# Minibinder variants against an Acidimicrobiales DNA-binding protein

The target was a DNA-binding protein from Acidimicrobiales, possibly a single domain of it.

Target sequence: MPRIEPPVTPLAEPYWEATRPEEPVAQRCGSCDGFVWYPREACPHCLSADLRWEPLAGTGTIYTFNVMRKPGNPMMGDEVPYVVGLVDLDEGIRMTTNIVGADPSSLRCDQRVAVDWSEELSDGRRLPVFRPADD

Starting binder: GYYEYVENPEELLEFAKEYSDGEARPVDDPSNPNLREYVKIFDGFAYEVTYDKETGKILRIIRLYSPFQ

Co-folded model of the target and the binder:
């Protein structure tokens, strides 16, 4: 759906590599045990450098969303309407994402969602977006 | 996260006013129960917009950090 493909920064490389086999991951602090988002060199809570990439369930809830009826980027052109959302993952991190696979008018805050891997980028990464789910 | 000043704040403000269908989330702020927030993409970046639903005034716009947007 998005026309601009996200760049791969060194800190985010493990996240993006895991999208190829469709594995949602995030850093988890080995000292204070919390998941951390976005990718960082040190835990924002305790300053430990012991951040390990660990799997996520790929499930969560919609915190808020907006149906974009005008493109937020000129390169999106004819790709409206689309949904941008904040998703609270079950592990306690909040991600900005697109919400797909449903009529935008049917979406509600607090609705359950799961990661959707159907969109492949030109370099073989899969774009992790979210779709309504019952689990 | 971090925040960055928007290069064209007036243009972002006008674009944010054109949000549409969606469910703006109430902000848990006892001093102003009319605050609502939503997320929007502008010029390739995600922003959290907070507005007052009674006056329609946008009170703040915060750029959300993402290494992949």
């Amino acid at each position: 759906m998005p026309r601009i493909e996200p760049p791969v920064t060194p800190l985010a490389e493990p996240y993006w590599e895991a999208t190829r086999p469709e594995e949602p991951v995030a850093q988890r602090c080995g000292s204070c045990d919390g998941f951390v988002w976005y990718p960082r060199e040190a835990c924002p809570h305790c300053l430990s450098a012991d951040l390990r990439w660990e799997p996520l369930a790929g499930t969560g809830t919609i915190y808020t969303f907006n149906v974009m009826r005008k493109p937020g980027n000129p390169m999106m052109g004819d790709e409206v309407p689309y949904v941008v959302g904040l998703v609270d993952l079950d592990e306690g991190i909040r991600m900005t994402t697109n919400i797909v696979g449903a009529d935008p008018s049917s979406l509600r805050c607090d609705q359950r969602v799961a990661v959707d891997w159907s969109e492949e980028l030109s370099d073989g990464r899969r774009l992790p977006v979210f779709r309504p789910a019952d689990d | 996260g971090y925040y960055e000043y928007v290069e064209n704040p007036e243009e972002l403000l006008e674009f944010a006013k054109e949000y549409s269908d969606g469910e703006a989330r109430p902000v848990d702020d006892p001093s102003n129960p009319n605050l609502r927030e939503y997320v929007k993409i502008f010029d390739g970046f995600a922003y959290e917009v907070t507005y007052d639903k009674e006056t329609g005034k946008i009170l703040r716009i915060i750029r959300l950090y993402s290494p992949f947007q």

All structures and binding changes are a model's predictions of each variant's interface, not measurements.

## 1. F42M + P67R

Binder Phe42 grazed the target's Gly72, and binder Pro67 lay against target Pro39. The pair was predicted to be severely damaging and was dropped. No reliable pose emerged, so neither mutation could be singled out.

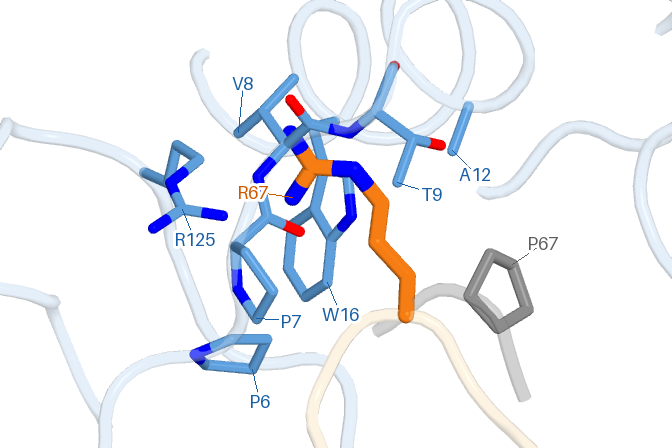
P67R laid onto the earlier pose near target Pro6, Pro7 and Trp16, with the old side chain gray, the new one orange and target residues blue. In every panel, a dashed line is a polar contact in that particular model; some don't hold up in repeat predictions, and the text doesn't count them.

## 2. E23Q + I41N + S66N

Binder Glu23 touched the target's Phe65 and hydrogen-bonded to Thr64 and Cys109. Binder Ile41 rested on target Gly72 and Val84, while binder Ser66 had no stable partner. The modelled interface improved, and this variant became the running best.

Gln23 kept most of the old contacts but lost the bond to Cys109. Asn41 hydrogen-bonded to target Tyr82, and the binder's new Asn66 reached target Thr96. Either addition may have helped, though neither was isolated.

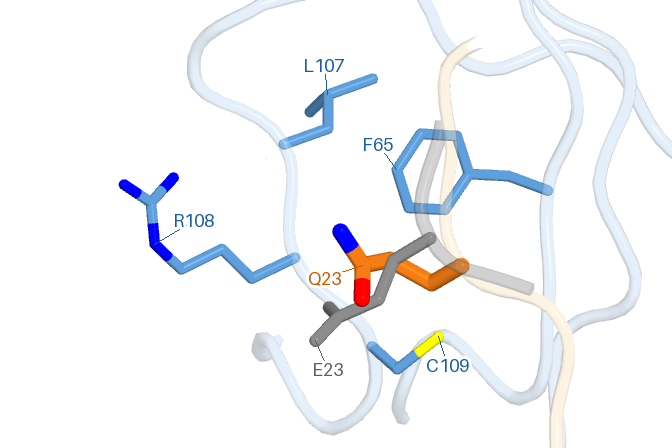
E23Q near target Phe65, Arg108 and Cys109.

## 3. Q23N + D43P

Binder Gln23 lay against the target's Phe65 and Cys109, and binder Asp43 made a backbone hydrogen bond with target Gly72. The variant was far inferior by the score and was discarded. Its pose was uncertain, but proline lacks an amide hydrogen and restricts the backbone, which could have disrupted the Gly72 pairing. Asparagine also has less reach than glutamine.

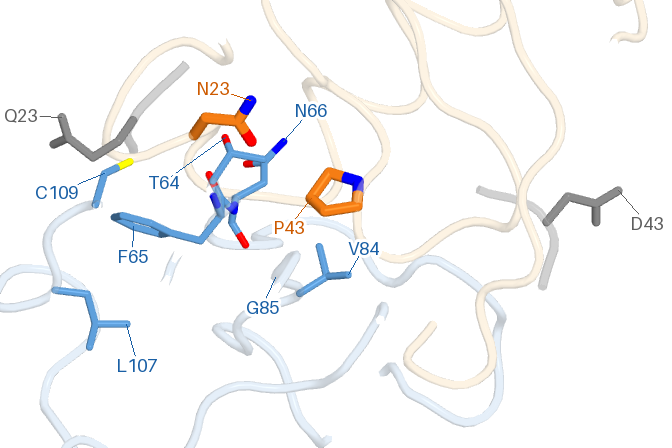
Q23N + D43P laid onto the earlier pose, with target Thr64, Phe65 and Cys109.

## 4. Q23K + Y65V

Binder Gln23 was replaced along with binder Tyr65, which sat against the target's Trp37, Tyr38 and Pro39. The mutations were expected to reduce affinity and were not kept. The model could not place the binder with confidence. Losing a broad ring from an aromatic patch was a plausible cause, as was the new charge at position 23.

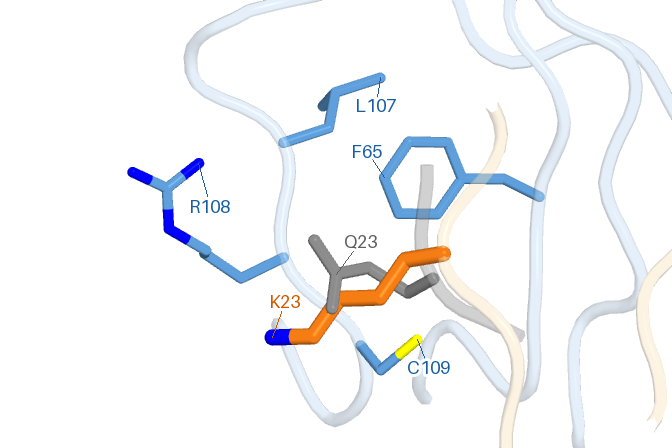
Q23K near target Phe65, Arg108 and Cys109.

## 5. Y38F + K40I

Binder Tyr38 only brushed the target's Thr64 and Asn66, while binder Lys40 rested on target Met68. The pair was predicted to be strongly advantageous and became the running best.

Phe38 and Ile40 kept the same partners, and the new bonds appeared elsewhere. The backbone of binder Glu18 and Tyr19 bonded to target Arg69, and binder Ser20 to target Asn66, although Glu18 lost its salt bridge to target Lys70. Isoleucine suits both a strand and a methionine neighbor, so the pair may have seated the binder better.

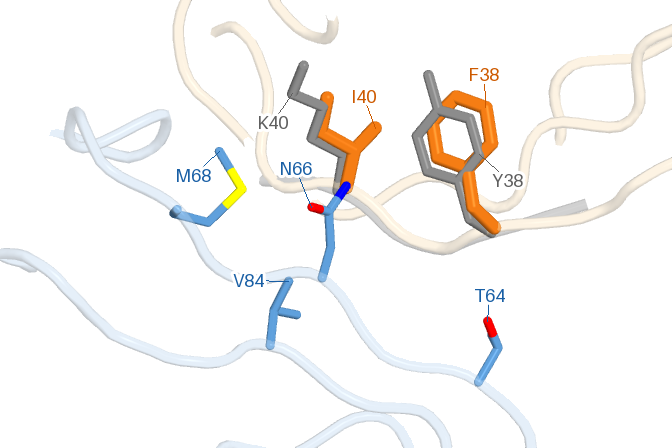
Y38F + K40I beside target Thr64, Asn66, Met68 and Val84.

## 6. E48L

Binder Glu48 formed a salt bridge with the target's Arg94. With leucine there, the design was expected to be a stronger binder, and it took over as the running best. Leu48 packed against target Leu86, extending a nonpolar patch shared with binder Val39 and Leu64. Covering it was apparently worth more than the charge pair.

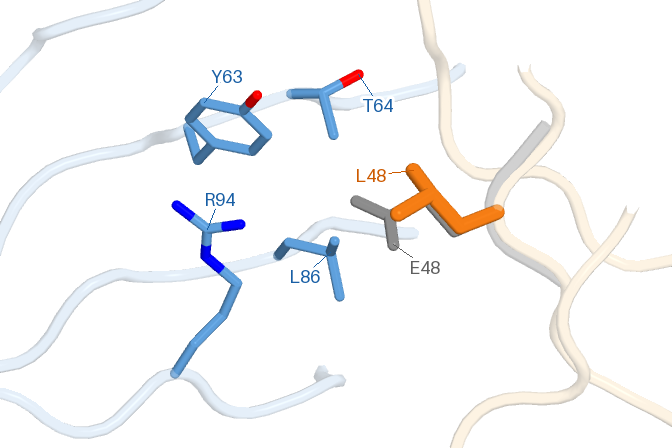
E48L near target Leu86 and Arg94.

## 7. S20N + I40T

Binder Ser20 hydrogen-bonded to the target's Asn66 and Arg69, and both it and binder Ile40 touched target Met68. The modelled interface deteriorated sharply, so the variant was set aside. Both new residues made only glancing contacts. Asparagine may have been too large for serine's place, and threonine offered Met68 less nonpolar surface.

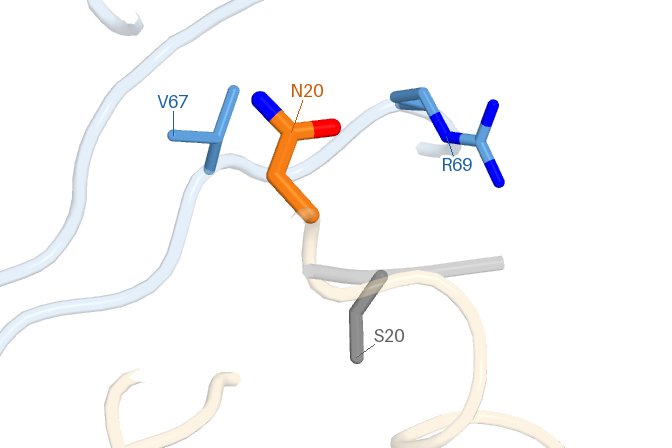
S20N near target Val67 and Arg69, with the old binder laid onto the new pose.

## 8. D43H + G44H

Binder Asp43 and Gly44 both paired with the target's Gly72, backbone to backbone. The histidines were predicted to be tolerated, with no clear gain, and were not adopted. Both bonds survived, and His44 also touched target Pro74. This loop seemed to depend more on its main chain than on its side chains.

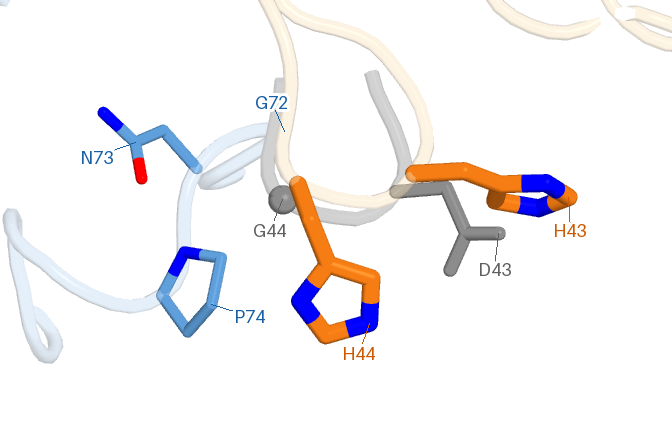
D43H + G44H beside target Gly72, Asn73 and Pro74.

## 9. I40F

Binder Ile40 packed against the target's Met68. Phenylalanine was expected to reduce affinity greatly, and isoleucine stayed. The ring met target Asn66 instead of Met68, suggesting that a hydrophobic side chain here also needed a compact shape.

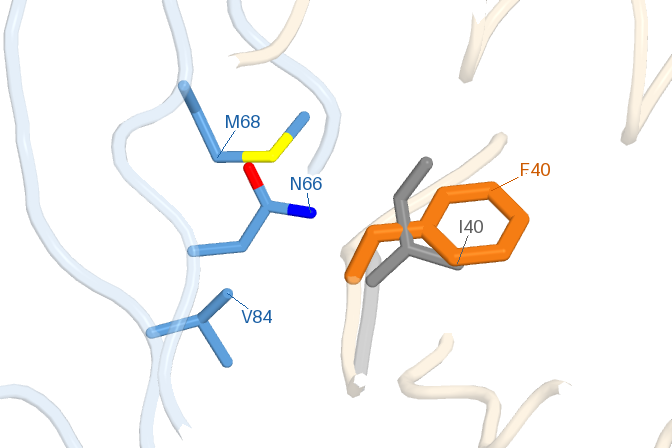
I40F among target Asn66, Met68 and Val84.

## 10. S20Q + D21L

Binder Ser20 bonded to the target's Asn66 and Arg69, while the backbone of binder Asp21 bonded to target Asn66 and Val67. The variant was inferior by the score and was left behind.

Neither new residue held a lasting contact. Binder Glu18, Tyr19 and Gly22 also lost backbone bonds, although Tyr19 found new contacts along target Met68 to Lys70. The edge strand had probably shifted out of its pairing.

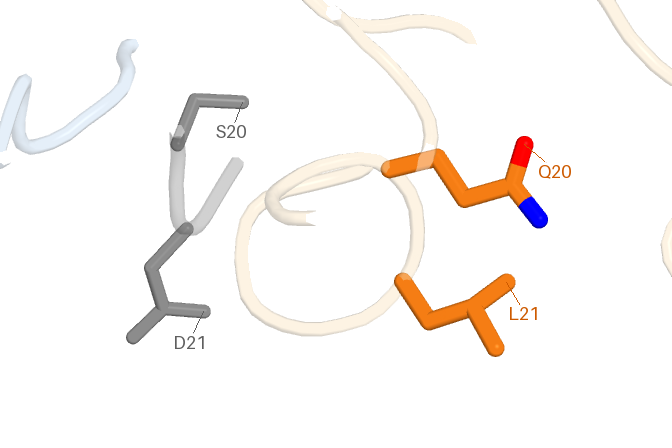
S20Q + D21L with the old binder laid onto the new pose and no target residue close enough to draw.

## 11. N41S

Binder Asn41 touched the target's Gly72 and Val84 and hydrogen-bonded to Tyr82. Serine left predicted affinity essentially unchanged, and Asn41 was retained. Ser41 kept the Tyr82 bond and added one to the backbone of target Asn73, while trading Val84 for Met68. Either small polar residue appeared to serve.

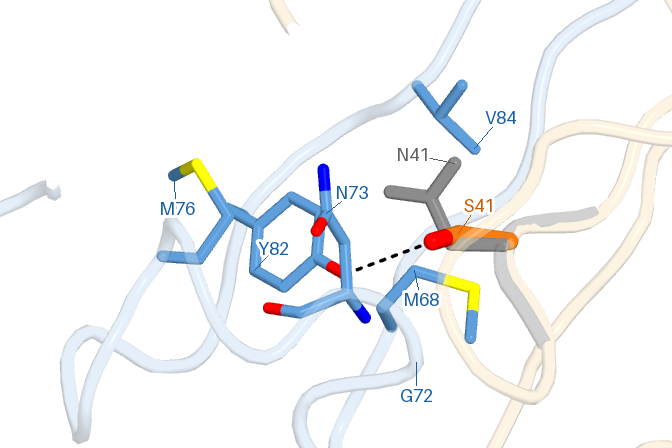
N41S near target Met68, Asn73, Tyr82 and Val84.

## 12. G1D + F38A

Binder Gly1 had no regular target partner, and binder Phe38 lightly touched the target's Thr64 and Asn66. The result was expected to be a much weaker binder and was dropped. Asp1 stayed off the interface, and Ala38 just brushed Thr64. These contacts did not explain so large a loss, though the ring may have supported the binder's own fold.

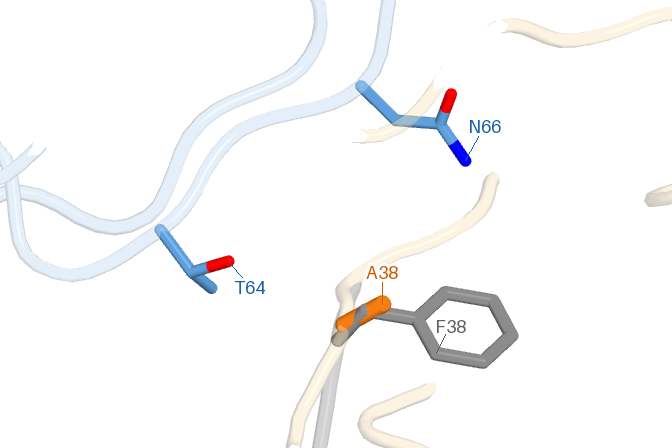
F38A beside target Thr64 and Asn66.

## 13. S20K + V39S

Binder Ser20 bonded to the target's Asn66 and Arg69. Binder Val39 nestled among target Thr64, Phe65, Val84, Gly85 and Leu86. The pair was predicted to be highly damaging and was not carried forward.

Lys20 found no stable partner, Ser39 only skimmed the valine's site, and the bonds from binder Glu18 and Tyr19 to Arg69 disappeared. A small hydroxyl side chain probably filled this largely nonpolar site poorly, but lysine may have been equally responsible.

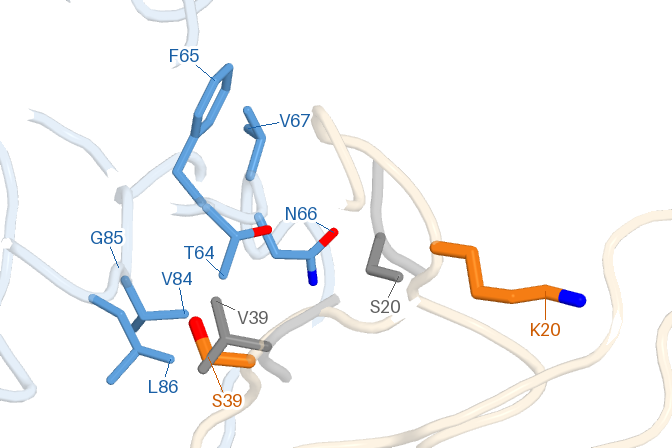
S20K + V39S with target Phe65, Asn66, Val84 and Leu86.

## 14. F15L + F42M

Binder Phe15 lay on the target's Met68 and Lys70, while binder Phe42 grazed target Gly72. The modelled interface deteriorated, and both phenylalanines stayed. Leu15 lost contact, and binder Asp21 lost its bond to target Asn66. Leucine may have lacked the ring's reach. Met42 still grazed Gly72, but it could not be cleared, having also been in the first variant.

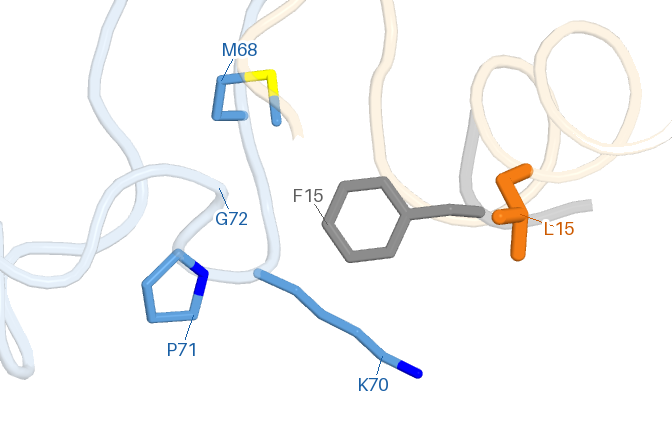
F15L near target Met68, Lys70 and Gly72.

## 15. F38W + F45Y + L64G

Binder Phe38 brushed the target's Thr64 and Asn66, binder Phe45 brushed target Gly72, and binder Leu64 packed against target Leu86. The combination scored as markedly inferior and was discarded.

Trp38 gained nothing, Tyr45 lost touch, and Gly64 left Leu86. Binder Tyr65 lost its bond to target Thr96, and binder Pro67 left target Tyr15 and Trp37. Glycine may have loosened that loop, or the larger rings may have strained the fold.

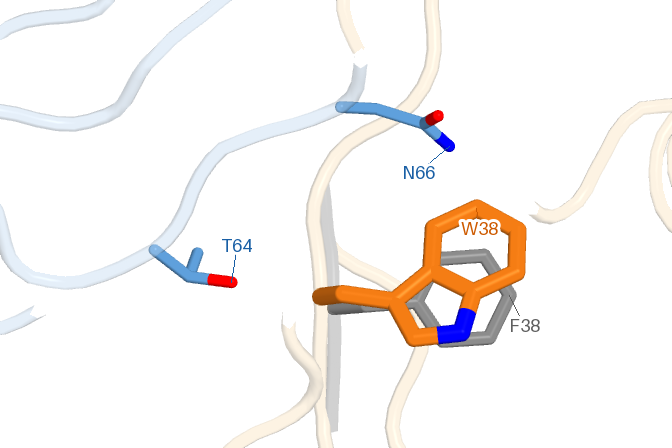
F38W beside target Thr64 and Asn66.

## 16. R25E

Binder Arg25 formed a salt bridge with the target's Asp110 and bonded to the backbone of Tyr63. Reversing the charge was expected to reduce affinity, so arginine was kept. Glu25 still touched target Tyr63, Thr64 and Cys109, but it lost both polar interactions and probably repelled Asp110.

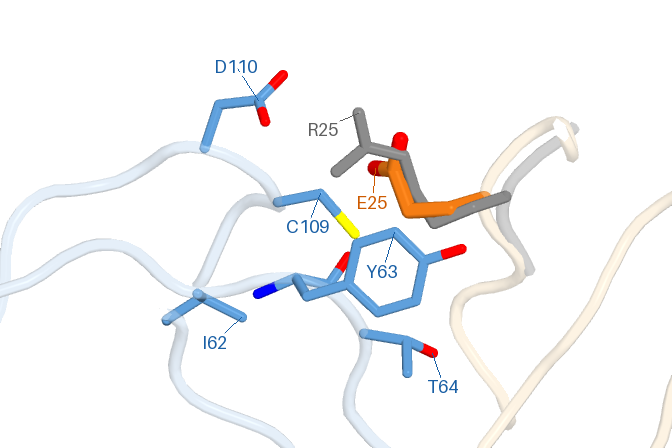
R25E near target Tyr63, Cys109 and Asp110.

## 17. E37M

Binder Glu37 lay against the target's Tyr63 and hydrogen-bonded to it. Methionine was predicted to be very damaging and was not adopted. Packing survived, but the hydrogen bond was lost, as were backbone bonds from binder Glu18, Ser20 and Asp21. The carboxylate may have helped align the wider interface.

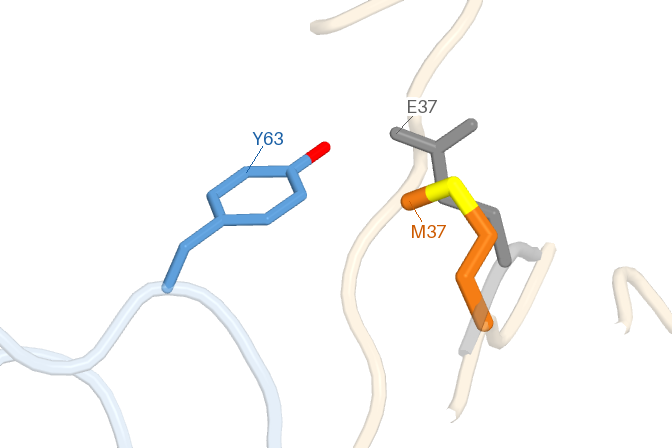
E37M beside target Tyr63.

## 18. P67A

Binder Pro67 touched the target's Tyr15 and Trp37. Alanine was predicted to be tolerated, scoring about level with the running best, which stood. Ala67 kept only the Tyr15 contact, suggesting that the proline ring was dispensable.

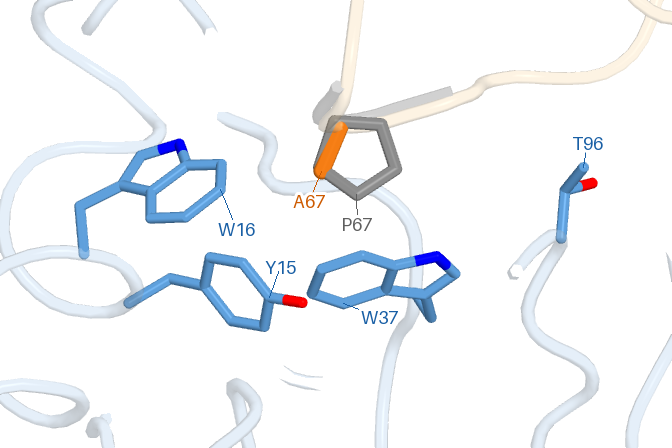
P67A near target Tyr15, Trp16 and Trp37.

## What the predictions favor

The best design was variant 6, carrying E23Q + Y38F + K40I + I41N + E48L + S66N. Its interface was confidently modelled, and it was expected to be a much stronger binder than the start.

Final binder: GYYEYVENPEELLEFAKEYSDGQARPVDDPSNPNLREFVINFDGFAYLVTYDKETGKILRIIRLYNPFQ

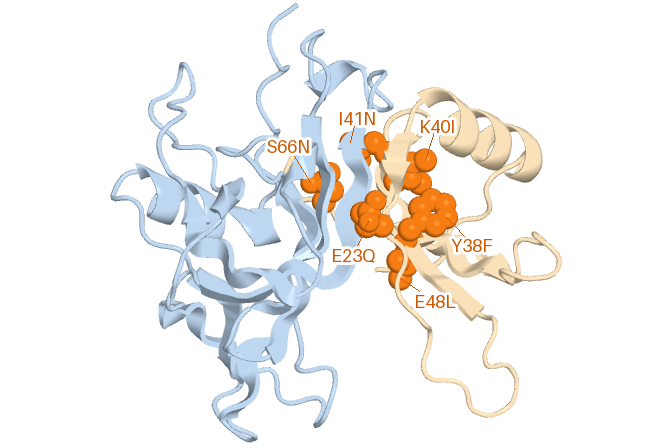
The final complex, with the target pale blue, the binder pale orange and side chains that differ from the start as orange spheres.

The predictions favored hydrogen bonding between binder residues 18 to 23 and the target's Thr64 to Arg69, with a small serine at binder position 20. Every larger residue there fared worse, though always alongside another mutation. Binder positions 43 and 44 accepted histidine while keeping their backbone bonds to target Gly72.

The preferred nonpolar contacts placed binder Val39, Leu48 and Leu64 around target Leu86, and binder Ile40 and Phe15 on target Met68. Binder Tyr65 and Phe68 covered the surface around target Trp37 and Trp16, although Phe68 was never varied. Polar preferences were a carboxylate at binder position 37 for target Tyr63, a positive charge at 25 for target Asp110, and asparagine or serine at 41 for target Tyr82.

Single mutations argued against a bulky ring at binder position 40, an acid at 25 and methionine at 37. Combined mutations, less conclusively, argued against replacing Phe38, shrinking Phe15, Val39, Leu64 or Tyr65, and introducing asparagine or lysine at 23, methionine at 42, proline at 43 or arginine at 67.